Nanobody mutations against a DUF3572 domain-containing protein

Target, a DUF3572 domain-containing protein from Hyphomicrobiales (possibly one domain of it): MQSDRAESIGISALLFLAGDPQRLGRFLTLTGVGPQELRAEARSPHMLAAVLEHLLHDESLLLVFCASDGLPPEDIAPAQRLLAEMAGEIGDPEISA
Starting binder, a nanobody of 121 residues: QVQLVESGGGLVQAGGSLRLSCAASGFIESILFTYWYRQAPGKEREWVAAILVESGSTRYADSVKGRFTISRDNAKNTVYLQMNSLKPEDTAVYYCNVLSSISRDEFGDYWGQGTQVTVSA

In silico complex, binder last:
């Protein structure tokens, strides 16, 4: 999975959630993210990984997203893992440092 | 203080087209998302289309995919909704909505007054 594809999938998923006030609100409540933080992090691997993780916990919502974008559902978990790695588990020393 | 103003609504026959516009009355800083919603009489407001300003990425509700197109003119700071192949079930008041990041802790959430779209059989 290339990082630019994973980021593209993450941005599309963010737009998908933000298109429904209840879906966006639930995501923001679960993450504790405020408006300025969402603006600052909309492009960040951490934010995009969190969005994809949220979808992966709701299979029916995940499948609606994938059908809307013409994405293979099997691509979502690899994209989430790569974004999470970029954000801080292995490959994100800028956040930890 | 700043308000969004929708225009371009009206009465059209089924199969026709309309182009809605949404412009702000003043400056809105740090726009994150722009949306179109609609509300038919006696129904809840529903999402129609969205654009992420930073990337230009778009999303559409299933009921309008292939018929509606959201676009943005960044120079004019104006958002459009091109509505083609209109159906009577598209009859609603259409609202423009902008979500911006005003500060670390506050969204700016701006709405228009709405523009009526009526599609006759």
């Amino acid at each position: 999975m290339q990082s630019d594809r994973a980021e593209s999938i993450g941005i599309s998923a963010l737009l998908f959630l933000a298109g429904d006030p209840q879906r966006l609100g639930r995501f923001l409540t679960l993450t504790g993210v405020g408006p300025q933080e969402l603006r600052a992090e909309a492009r960040s691997p951490h934010m995009l990984a969190a969005v994809l993780e949220h979808l992966l916990h709701d299979e029916s919502l995940l499948l609606v997203f994938c059908a809307s974008d013409g994405l293979p559902p099997e691509d979502i978990a690899p994209a989430q893992r790569l974004l999470a790695e970029m954000a801080g588990e292995i490959g994100d020393p800028e956040i930890s440092a | 203080q700043v308000q969004l103003v929708e225009s371009g609504g009206g009465l059209v026959q089924a199969g026709g087209s309309l182009r809605l516009s949404c412009a702000a009355s003043g400056f809105i800083e740090s726009i994150l998302f722009t949306y179109w919603y609609r509300q038919a009489p006696g129904k809840e407001r529903e999402w129609v289309a969205a654009i992420l300003v930073e990337s230009g990425s778009t999303r559409y509700a299933d009921s309008v995919k292939g018929r509606f197109t959201i676009s943005r003119d960044n120079a004019k700071n104006t958002v459009y909704l091109q509505m083609n192949s209109l159906k009577p079930e598209d009859t609603a008041v259409y609202y423009c909505n902008v979500l911006s990041s005003i500060s670390r802790d506050e969204f700016g959430d701006y709405w228009g007054q709405g523009t009526q779209v009526t599609v006759s059989a």

The target surface considered here is mostly helical and largely greasy. Its helices offer I11, L14, L15, F16, A18, L24, L28 and L38, with G19, P21, P35 and Q36 among them. Polar and charged groups lie around this surface: S12, S68, D69 and R39 in helices, R43 in a loop. Loop residues G34, A42 and G70 complete it.

Every structure, gain, loss and tie described below was computed, not measured. Binder residues are numbered sequentially along the chain. The starting nanobody had no docked pose that could be trusted, so its contacts are unknown. Each round was compared with the incumbent, the best design so far.

1. The first round combined E54D and S55P in CDR2 with S101D in CDR3. Together they were predicted to be harmless but no improvement, so the incumbent stayed. E54D kept the negative charge on a shorter side chain, S55P put a rigid ring in place of a small polar group, and S101D added a charge. Neither design had a reliable pose, so contacts cannot explain the tie.

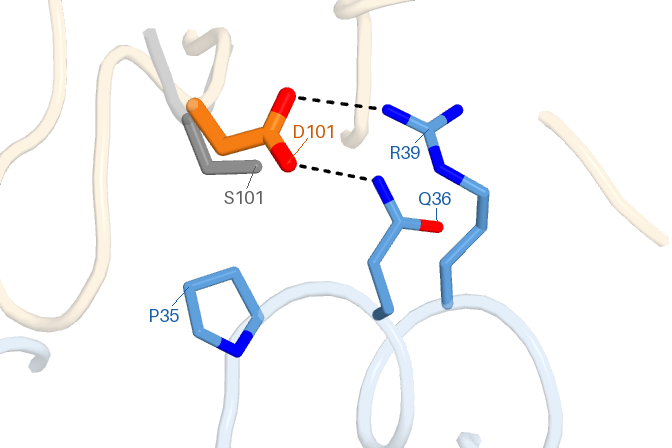
Close-up of S101D, with the old binder laid onto the new pose, near target residues P35, Q36 and R39; the old side chain is gray, the new one orange and the target blue. Dashes in these pictures mark polar contacts in a single prediction; the description keeps to bonds found in a majority of the models.

2. Round two paired F33Y in CDR1 with S101Y in CDR3. The pair underperformed the incumbent in silico and was dropped. F33Y added a hydroxyl to an aromatic ring, while S101Y replaced a small side chain with a large one. Added bulk at 101 may have been awkward, but no dependable pose was available to test that or to separate the two mutations.

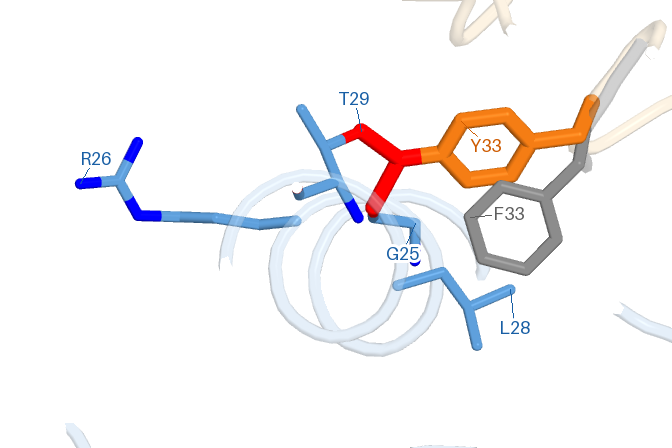
Close-up of F33Y, with the old binder laid onto the new pose, near target residues G25, R26, L28 and T29.

3. L52W in CDR2 and E106M in CDR3 came next. Predicted binding was weaker, and the incumbent was kept. L52W exchanged a mid-sized aliphatic side chain for a much larger aromatic one; E106M removed a negative charge. Either change could have been costly, and the uncertain poses do not say which.

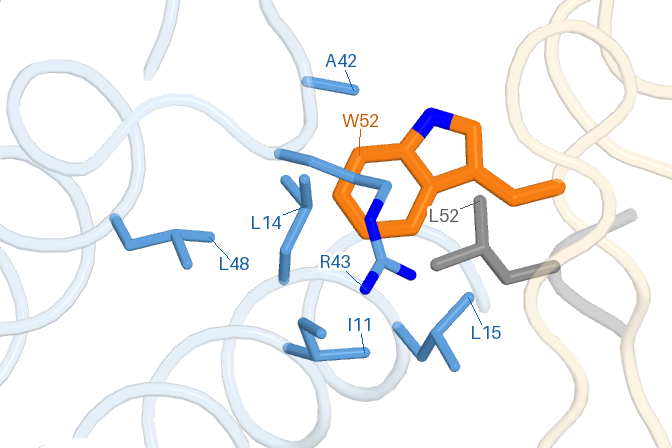
Close-up of L52W near target residues I11, L14, L15, A42, R43 and L48.

4. This round joined Y35G in CDR1 to S101K and F107Y in CDR3. The trio was computed to be unfavorable and went no further. Y35G deleted an entire aromatic side chain, S101K introduced a long positive one, and F107Y made a greasy ring more polar. Losing the ring at 35 is a plausible cause, though without a trusted pose it remains one of three.

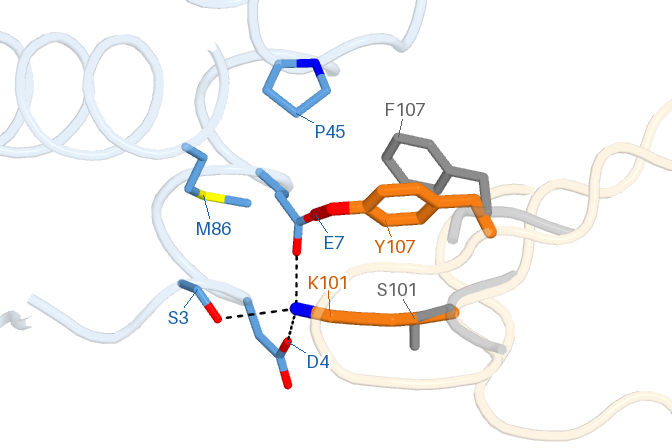
Close-up of F107Y and S101K, with the old binder laid onto the new pose, near target residues S3, D4, E7, P45 and M86.

5. I31Q and L32Y in CDR1 were tried with L52V in CDR2. The combination was expected to reduce affinity, so the incumbent held. I31Q made a greasy position polar, L32Y replaced an aliphatic chain with a bulky ring, and L52V shortened another aliphatic chain. The contacts were unresolved, leaving the share of each mutation unknown.

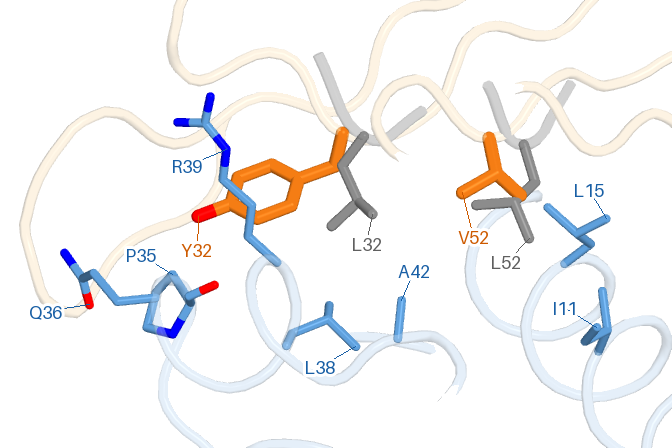
Close-up of L32Y and L52V near target residues I11, L15, P35, Q36, L38, R39 and A42.

6. S57R and R59N, both in CDR2, were combined with S103Y in CDR3. The result was predicted to be harmful, and the design was set aside. The first two mutations in effect moved a positive charge from 59 to 57, while S103Y added a large ring. The charge may have been better placed at 59, but no reliable contacts back that up.

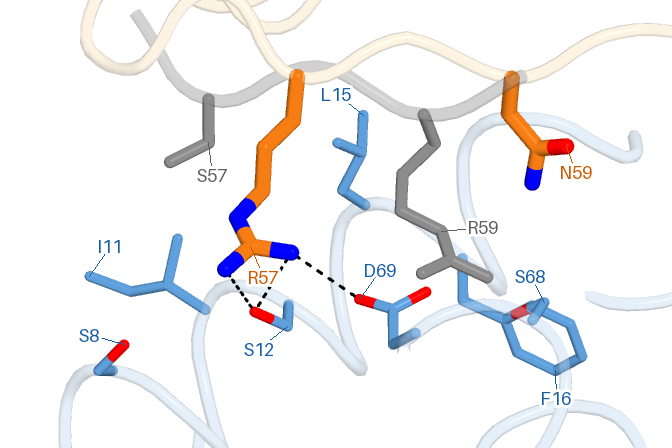
Close-up of R59N and S57R near target residues S8, I11, S12, L15, F16, S68 and D69.

7. L52I in CDR2 accompanied S101R and D105F in CDR3. This variant underperformed in silico and the incumbent remained. L52I was a subtle change of shape, whereas S101R brought length and positive charge and D105F turned an acidic side chain into a greasy ring. The two CDR3 changes were the more drastic, but the unresolved pose prevents assigning blame.

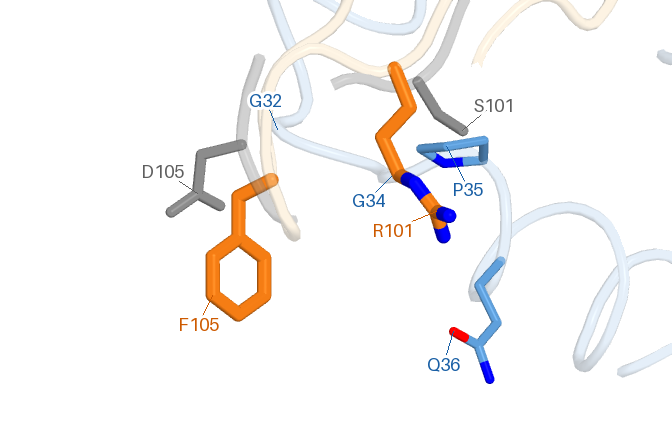
Close-up of D105F and S101R, with the old binder laid onto the new pose, near target residues G32, G34, P35 and Q36.

8. Here L32F in CDR1, R59E in CDR2 and S103Y in CDR3 were changed together. Predicted binding was again weaker, and nothing was carried forward. L32F added an aromatic ring, R59E reversed a charge, and S103Y repeated a mutation from round six. Charge reversal at 59 could have hurt, but the contacts were too uncertain to confirm it.

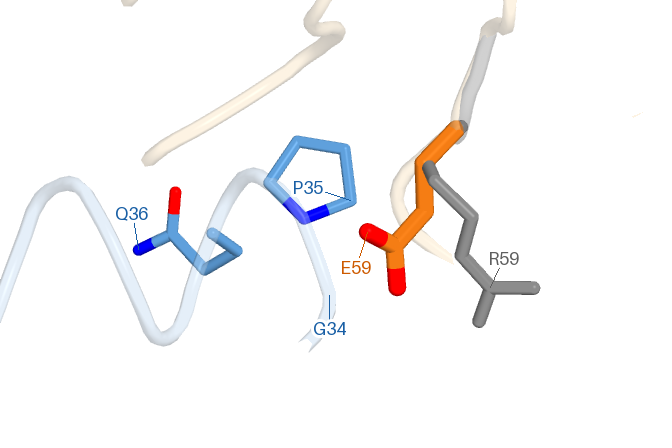
Close-up of R59E, with the old binder laid onto the new pose, near target residues G34, P35 and Q36.

9. L32I in CDR1 was joined by R104D and F107L in CDR3. The trio outperformed the incumbent in silico and replaced it. It also gave a pose with readable contacts: I32 lay against target R39, D104 came lightly near G34, P35 and Q36, and L107 nestled against L24, L28 and P35. A compact aliphatic side chain plausibly suits that last, greasy patch, though the gain belongs to the three mutations jointly.

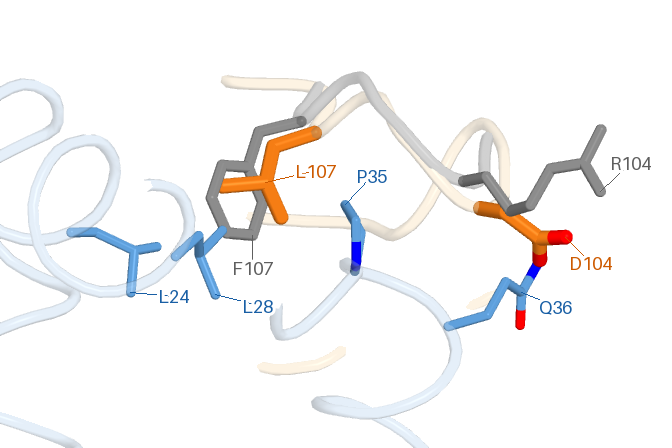
Close-up of F107L and R104D, with the old binder laid onto the new pose, near target residues L24, L28, P35 and Q36.

10. F33I and Y35V in CDR1 were tested with R59G in CDR2. They were computed to be unfavorable, and the incumbent stayed. F33 had packed against target L14, L15, A18 and L38; I33 only grazed L15. Y35 had hydrogen-bonded to the backbone of L15 and G19 and covered A18 and G19, while R59 had packed against S12 and L15 and formed a salt bridge with D69. V35 and G59 kept no steady contact. The pose also shifted, probably because so much anchoring was removed at once.

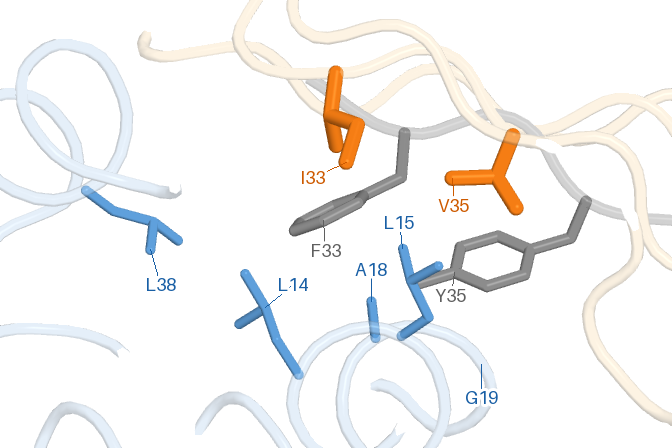
Close-up of F33I and Y35V near target residues L14, L15, A18, G19 and L38.

11. F33Y and Y35M in CDR1 were combined with E54Y in CDR2. Affinity was expected to fall, so the design was not adopted. In the incumbent, F33 filled the greasy L14, L15, A18 and L38 surface, Y35 bonded to the backbone of L15 and G19, and E54 merely skimmed R39 and A40. Methionine cannot replace tyrosine's hydroxyl, a possible reason for the loss, but the variant had no dependable pose.

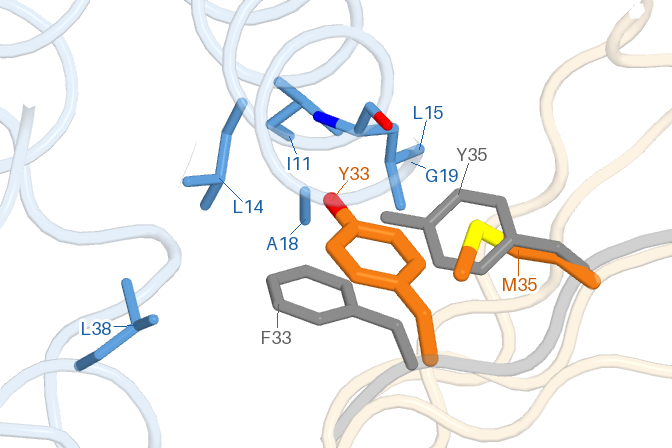
Close-up of F33Y and Y35M, with the variant laid onto the earlier design's pose, near target residues I11, L14, L15, A18, G19 and L38.

12. L52I in CDR2 met S101A and D109N in CDR3. Predicted binding was stronger, and this became the incumbent. Residue 52 moved its packing from target A42 to L15. S101 had hydrogen-bonded to Q36, including its backbone; A101 gave up those bonds but lay against P35, Q36 and R39. Residue 109 stayed lightly near P21. F33 gained contact with A42 and L99 with L24, while S30 lost R39. Better greasy packing may have repaid the lost hydrogen bonds.

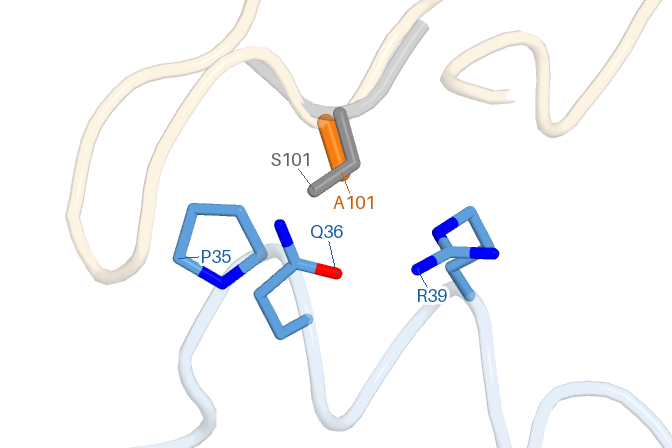
Close-up of S101A near target residues P35, Q36 and R39.

13. S55Q, T58I and R59Y, all in CDR2, were introduced together. The set was predicted to be neutral, so the incumbent was retained. Q55 gained hydrogen bonds to the backbone of R39 and A40 and packed against R43, which S55 had only brushed. I58 lost a faint contact with L15. R59 had bonded to the S12 backbone, packed against S12 and L15, and paired with D69; Y59 instead lay on I11 and bonded to R43. As the pose shifted, W47 reached S12 and L15 and S30 reached R39, but F33 lost L38, Y35 its bond to the L15 backbone, and I52 its packing on L15. Gains and losses apparently balanced.

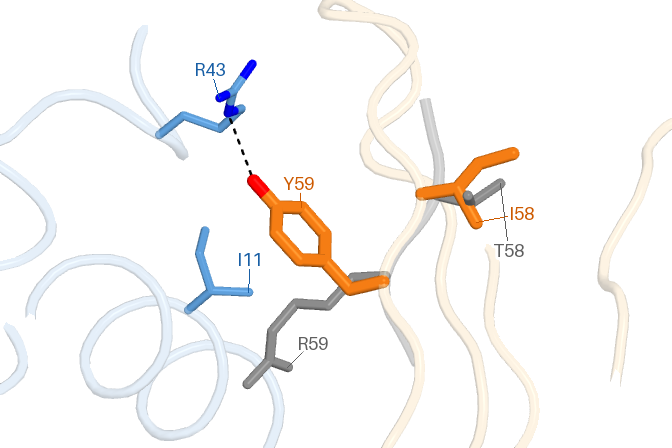
Close-up of R59Y and T58I, with the old binder laid onto the new pose, near target residues I11 and R43.

14. I32T and F33N in CDR1 were paired with L99Y in CDR3. The trio was predicted to be severely harmful and was rejected. I32 had rested on target L38 and R39, F33 on L14, L15, A18, L38 and A42, and L99 on L24. Polar threonine and asparagine probably suit such greasy surroundings poorly; the variant's own contacts could not be resolved.

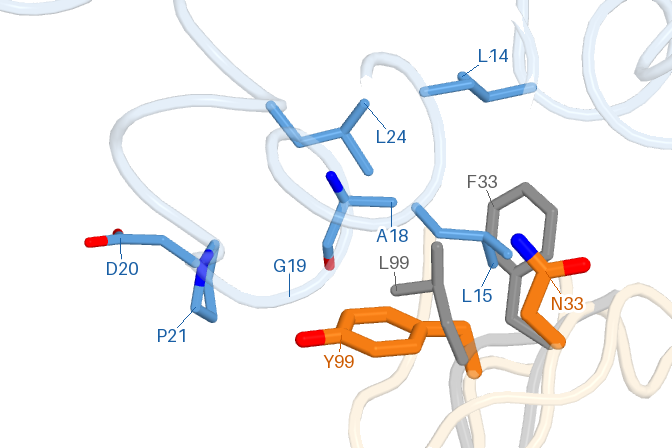
Close-up of F33N and L99Y, with the variant laid onto the earlier design's pose, near target residues L14, L15, A18, G19, D20, P21 and L24.

15. S57G in CDR2 was combined with D105T in CDR3. The pair was expected to enhance affinity and became the incumbent. S57 had packed against I11; G57 made only light contact with I11, L15 and R43. Residue 105 remained at the edge of P35. Nearby, I52 gained packing on I11, and S55 gained both packing and a backbone hydrogen bond to R43. The smaller glycine may have let its neighbors settle closer, although D105T was not tested separately.

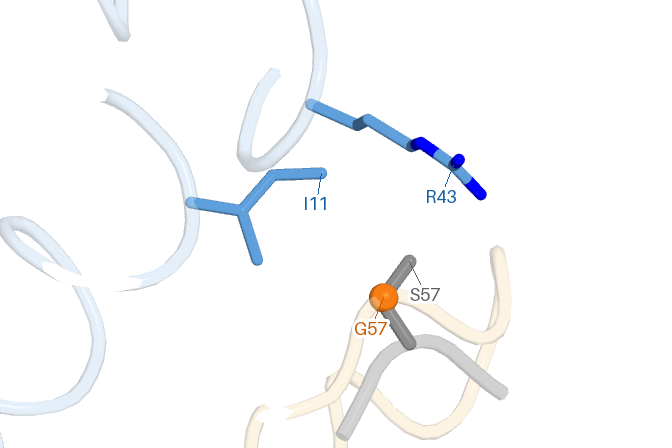
Close-up of S57G near target residues I11 and R43.

16. I52D and S55T in CDR2 joined L107M in CDR3. Predicted binding was far weaker, leaving the incumbent in place. I52 had packed against I11, L15 and A42, whereas D52 just skimmed L15 and A42. T55 kept its packing on R43 but lost the backbone hydrogen bond, and M107 kept P35 but lost L24. R59 gained a hydrogen bond to S12, while F33 lost L38. A charge in the greasy setting around 52 is a likely contributor.

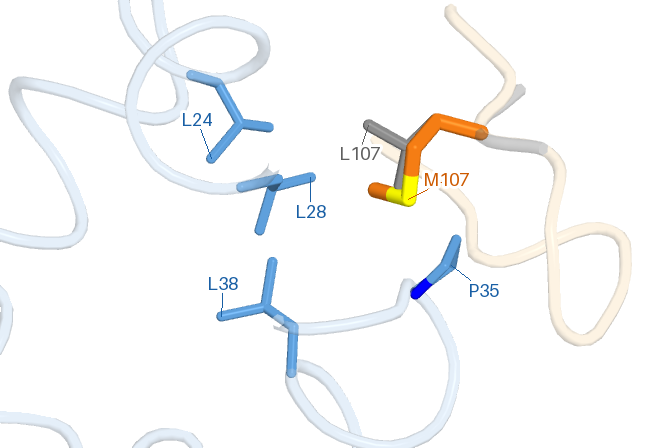
Close-up of L107M near target residues L24, L28, P35 and L38.

17. The mutations were F33N in CDR1, G56D in CDR2 and L107Y in CDR3. They underperformed by a wide margin in silico and were discarded. F33 had covered L14, L15, A18, L38 and A42; G56 sat lightly by R43; L107 packed against L24 and P35. Asparagine's polarity seems a poor match for the greasy surface under 33, but the unresolved pose leaves the other two mutations in question.

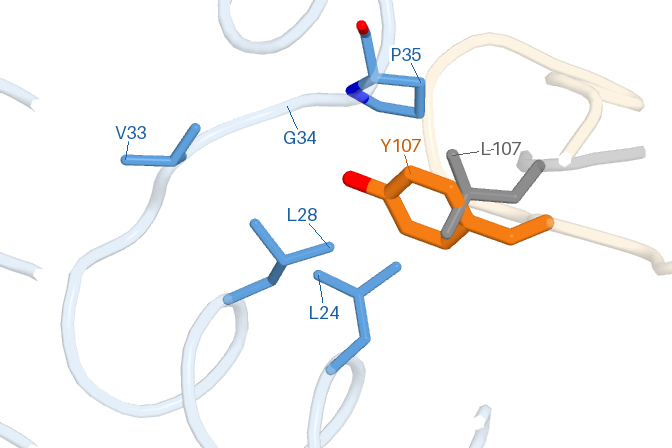
Close-up of L107Y near target residues L24, L28, V33, G34 and P35.

18. I51L, G56K and R59S changed three CDR2 positions. The combination was computed to be strongly unfavorable, so the incumbent survived. Residue 51 still grazed L15, and K56 lost the faint contact with R43. R59 had bonded to the S12 backbone and S68, packed against S12, L15 and F16, and paired with D69. S59 bonded to S12 and D69 but packed only against S12. W47 gained D69 and E54 a salt bridge with R39, while F33 lost A42, L99 lost L24 and A101 lost R39. Serine's lack of length and charge may explain much of the loss.

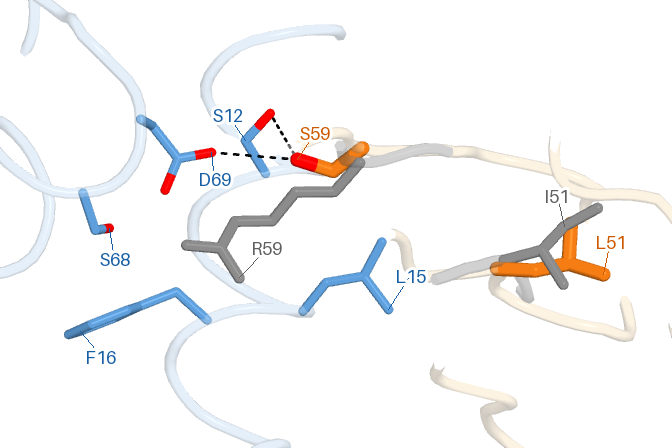
Close-up of R59S and I51L near target residues S12, L15, F16, S68 and D69.

19. Y35S in CDR1 was tried with N109G in CDR3. The pair was predicted to be harmful and was not kept. Y35 had bonded to the backbone of L15 and G19 and packed against both; S35 held no steady contact. N109's slight touch on P21 also vanished, as did F33's packing on A42 and A50's on L15. Serine is probably too small to do tyrosine's work here.

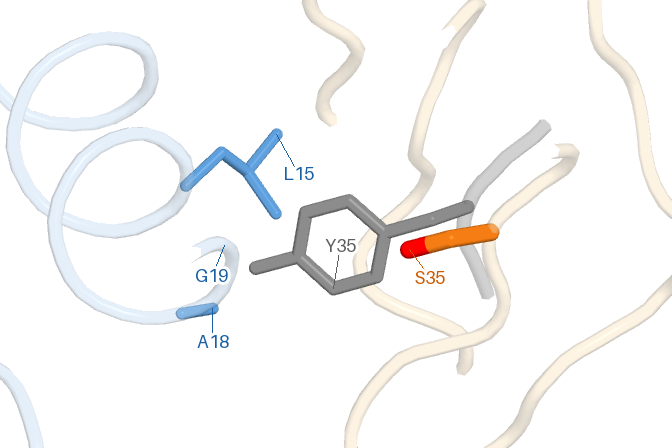
Close-up of Y35S near target residues L15, A18 and G19.

The overall best was the round 15 design, predicted to bind far more strongly than the start and, unlike it, given a confident pose. It carries L32I, L52I, S57G, S101A, R104D, D105T, F107L and D109N.

Final binder: QVQLVESGGGLVQAGGSLRLSCAASGFIESIIFTYWYRQAPGKEREWVAAIIVESGGTRYADSVKGRFTISRDNAKNTVYLQMNSLKPEDTAVYYCNVLSAISDTELGNYWGQGTQVTVSA

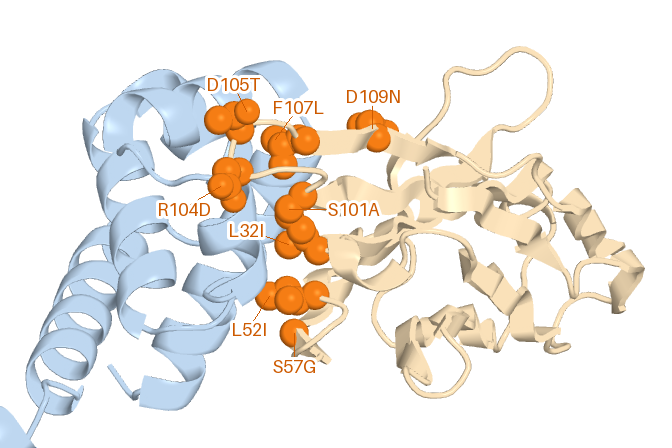
The whole final complex, with the target pale blue, the binder pale orange, and the side chains that differ from the start shown as orange spheres.

The predictions favor a binder that covers this target's greasy helices and adds a few well-placed polar contacts. F33 is the broadest greasy anchor, reaching L14, L15, A18, L38 and A42. Tyrosine, isoleucine and asparagine there all appeared in weaker designs, though never alone. Y35 combines packing with hydrogen bonds to the backbone of L15 and G19, and glycine, valine, methionine and serine all accompanied losses.

Aliphatic side chains look suitable at 32, 52, 99 and 107. At 32, isoleucine came with a gain, while aromatic residues and threonine came with losses. Isoleucine at 52 is less clear-cut, since it featured in both a weaker and a stronger design; aspartate there coincided with a large loss. Leucine at 107 meets L24 and P35, and the designs with methionine or tyrosine in its place fared far worse.

R59 suits the mixed patch of S12, L15, F16, S68 and D69, where a long, positive side chain can both pack and pair with the acid. It is not strictly irreplaceable: tyrosine came through in a tie, with a shifted pose and other contacts. Small residues seem best at 57 and 101, where glycine and alanine joined gains and larger side chains joined losses, apart from a tie that included aspartate at 101. S55 adds a backbone hydrogen bond to R43, but its own weight is unsettled.

What the predictions advise against is polarity or charge beneath the greasy helices, loss of the ring at 35, and bulk at 57 or 101. Because mutations were always made in groups, these are tendencies to test one position at a time.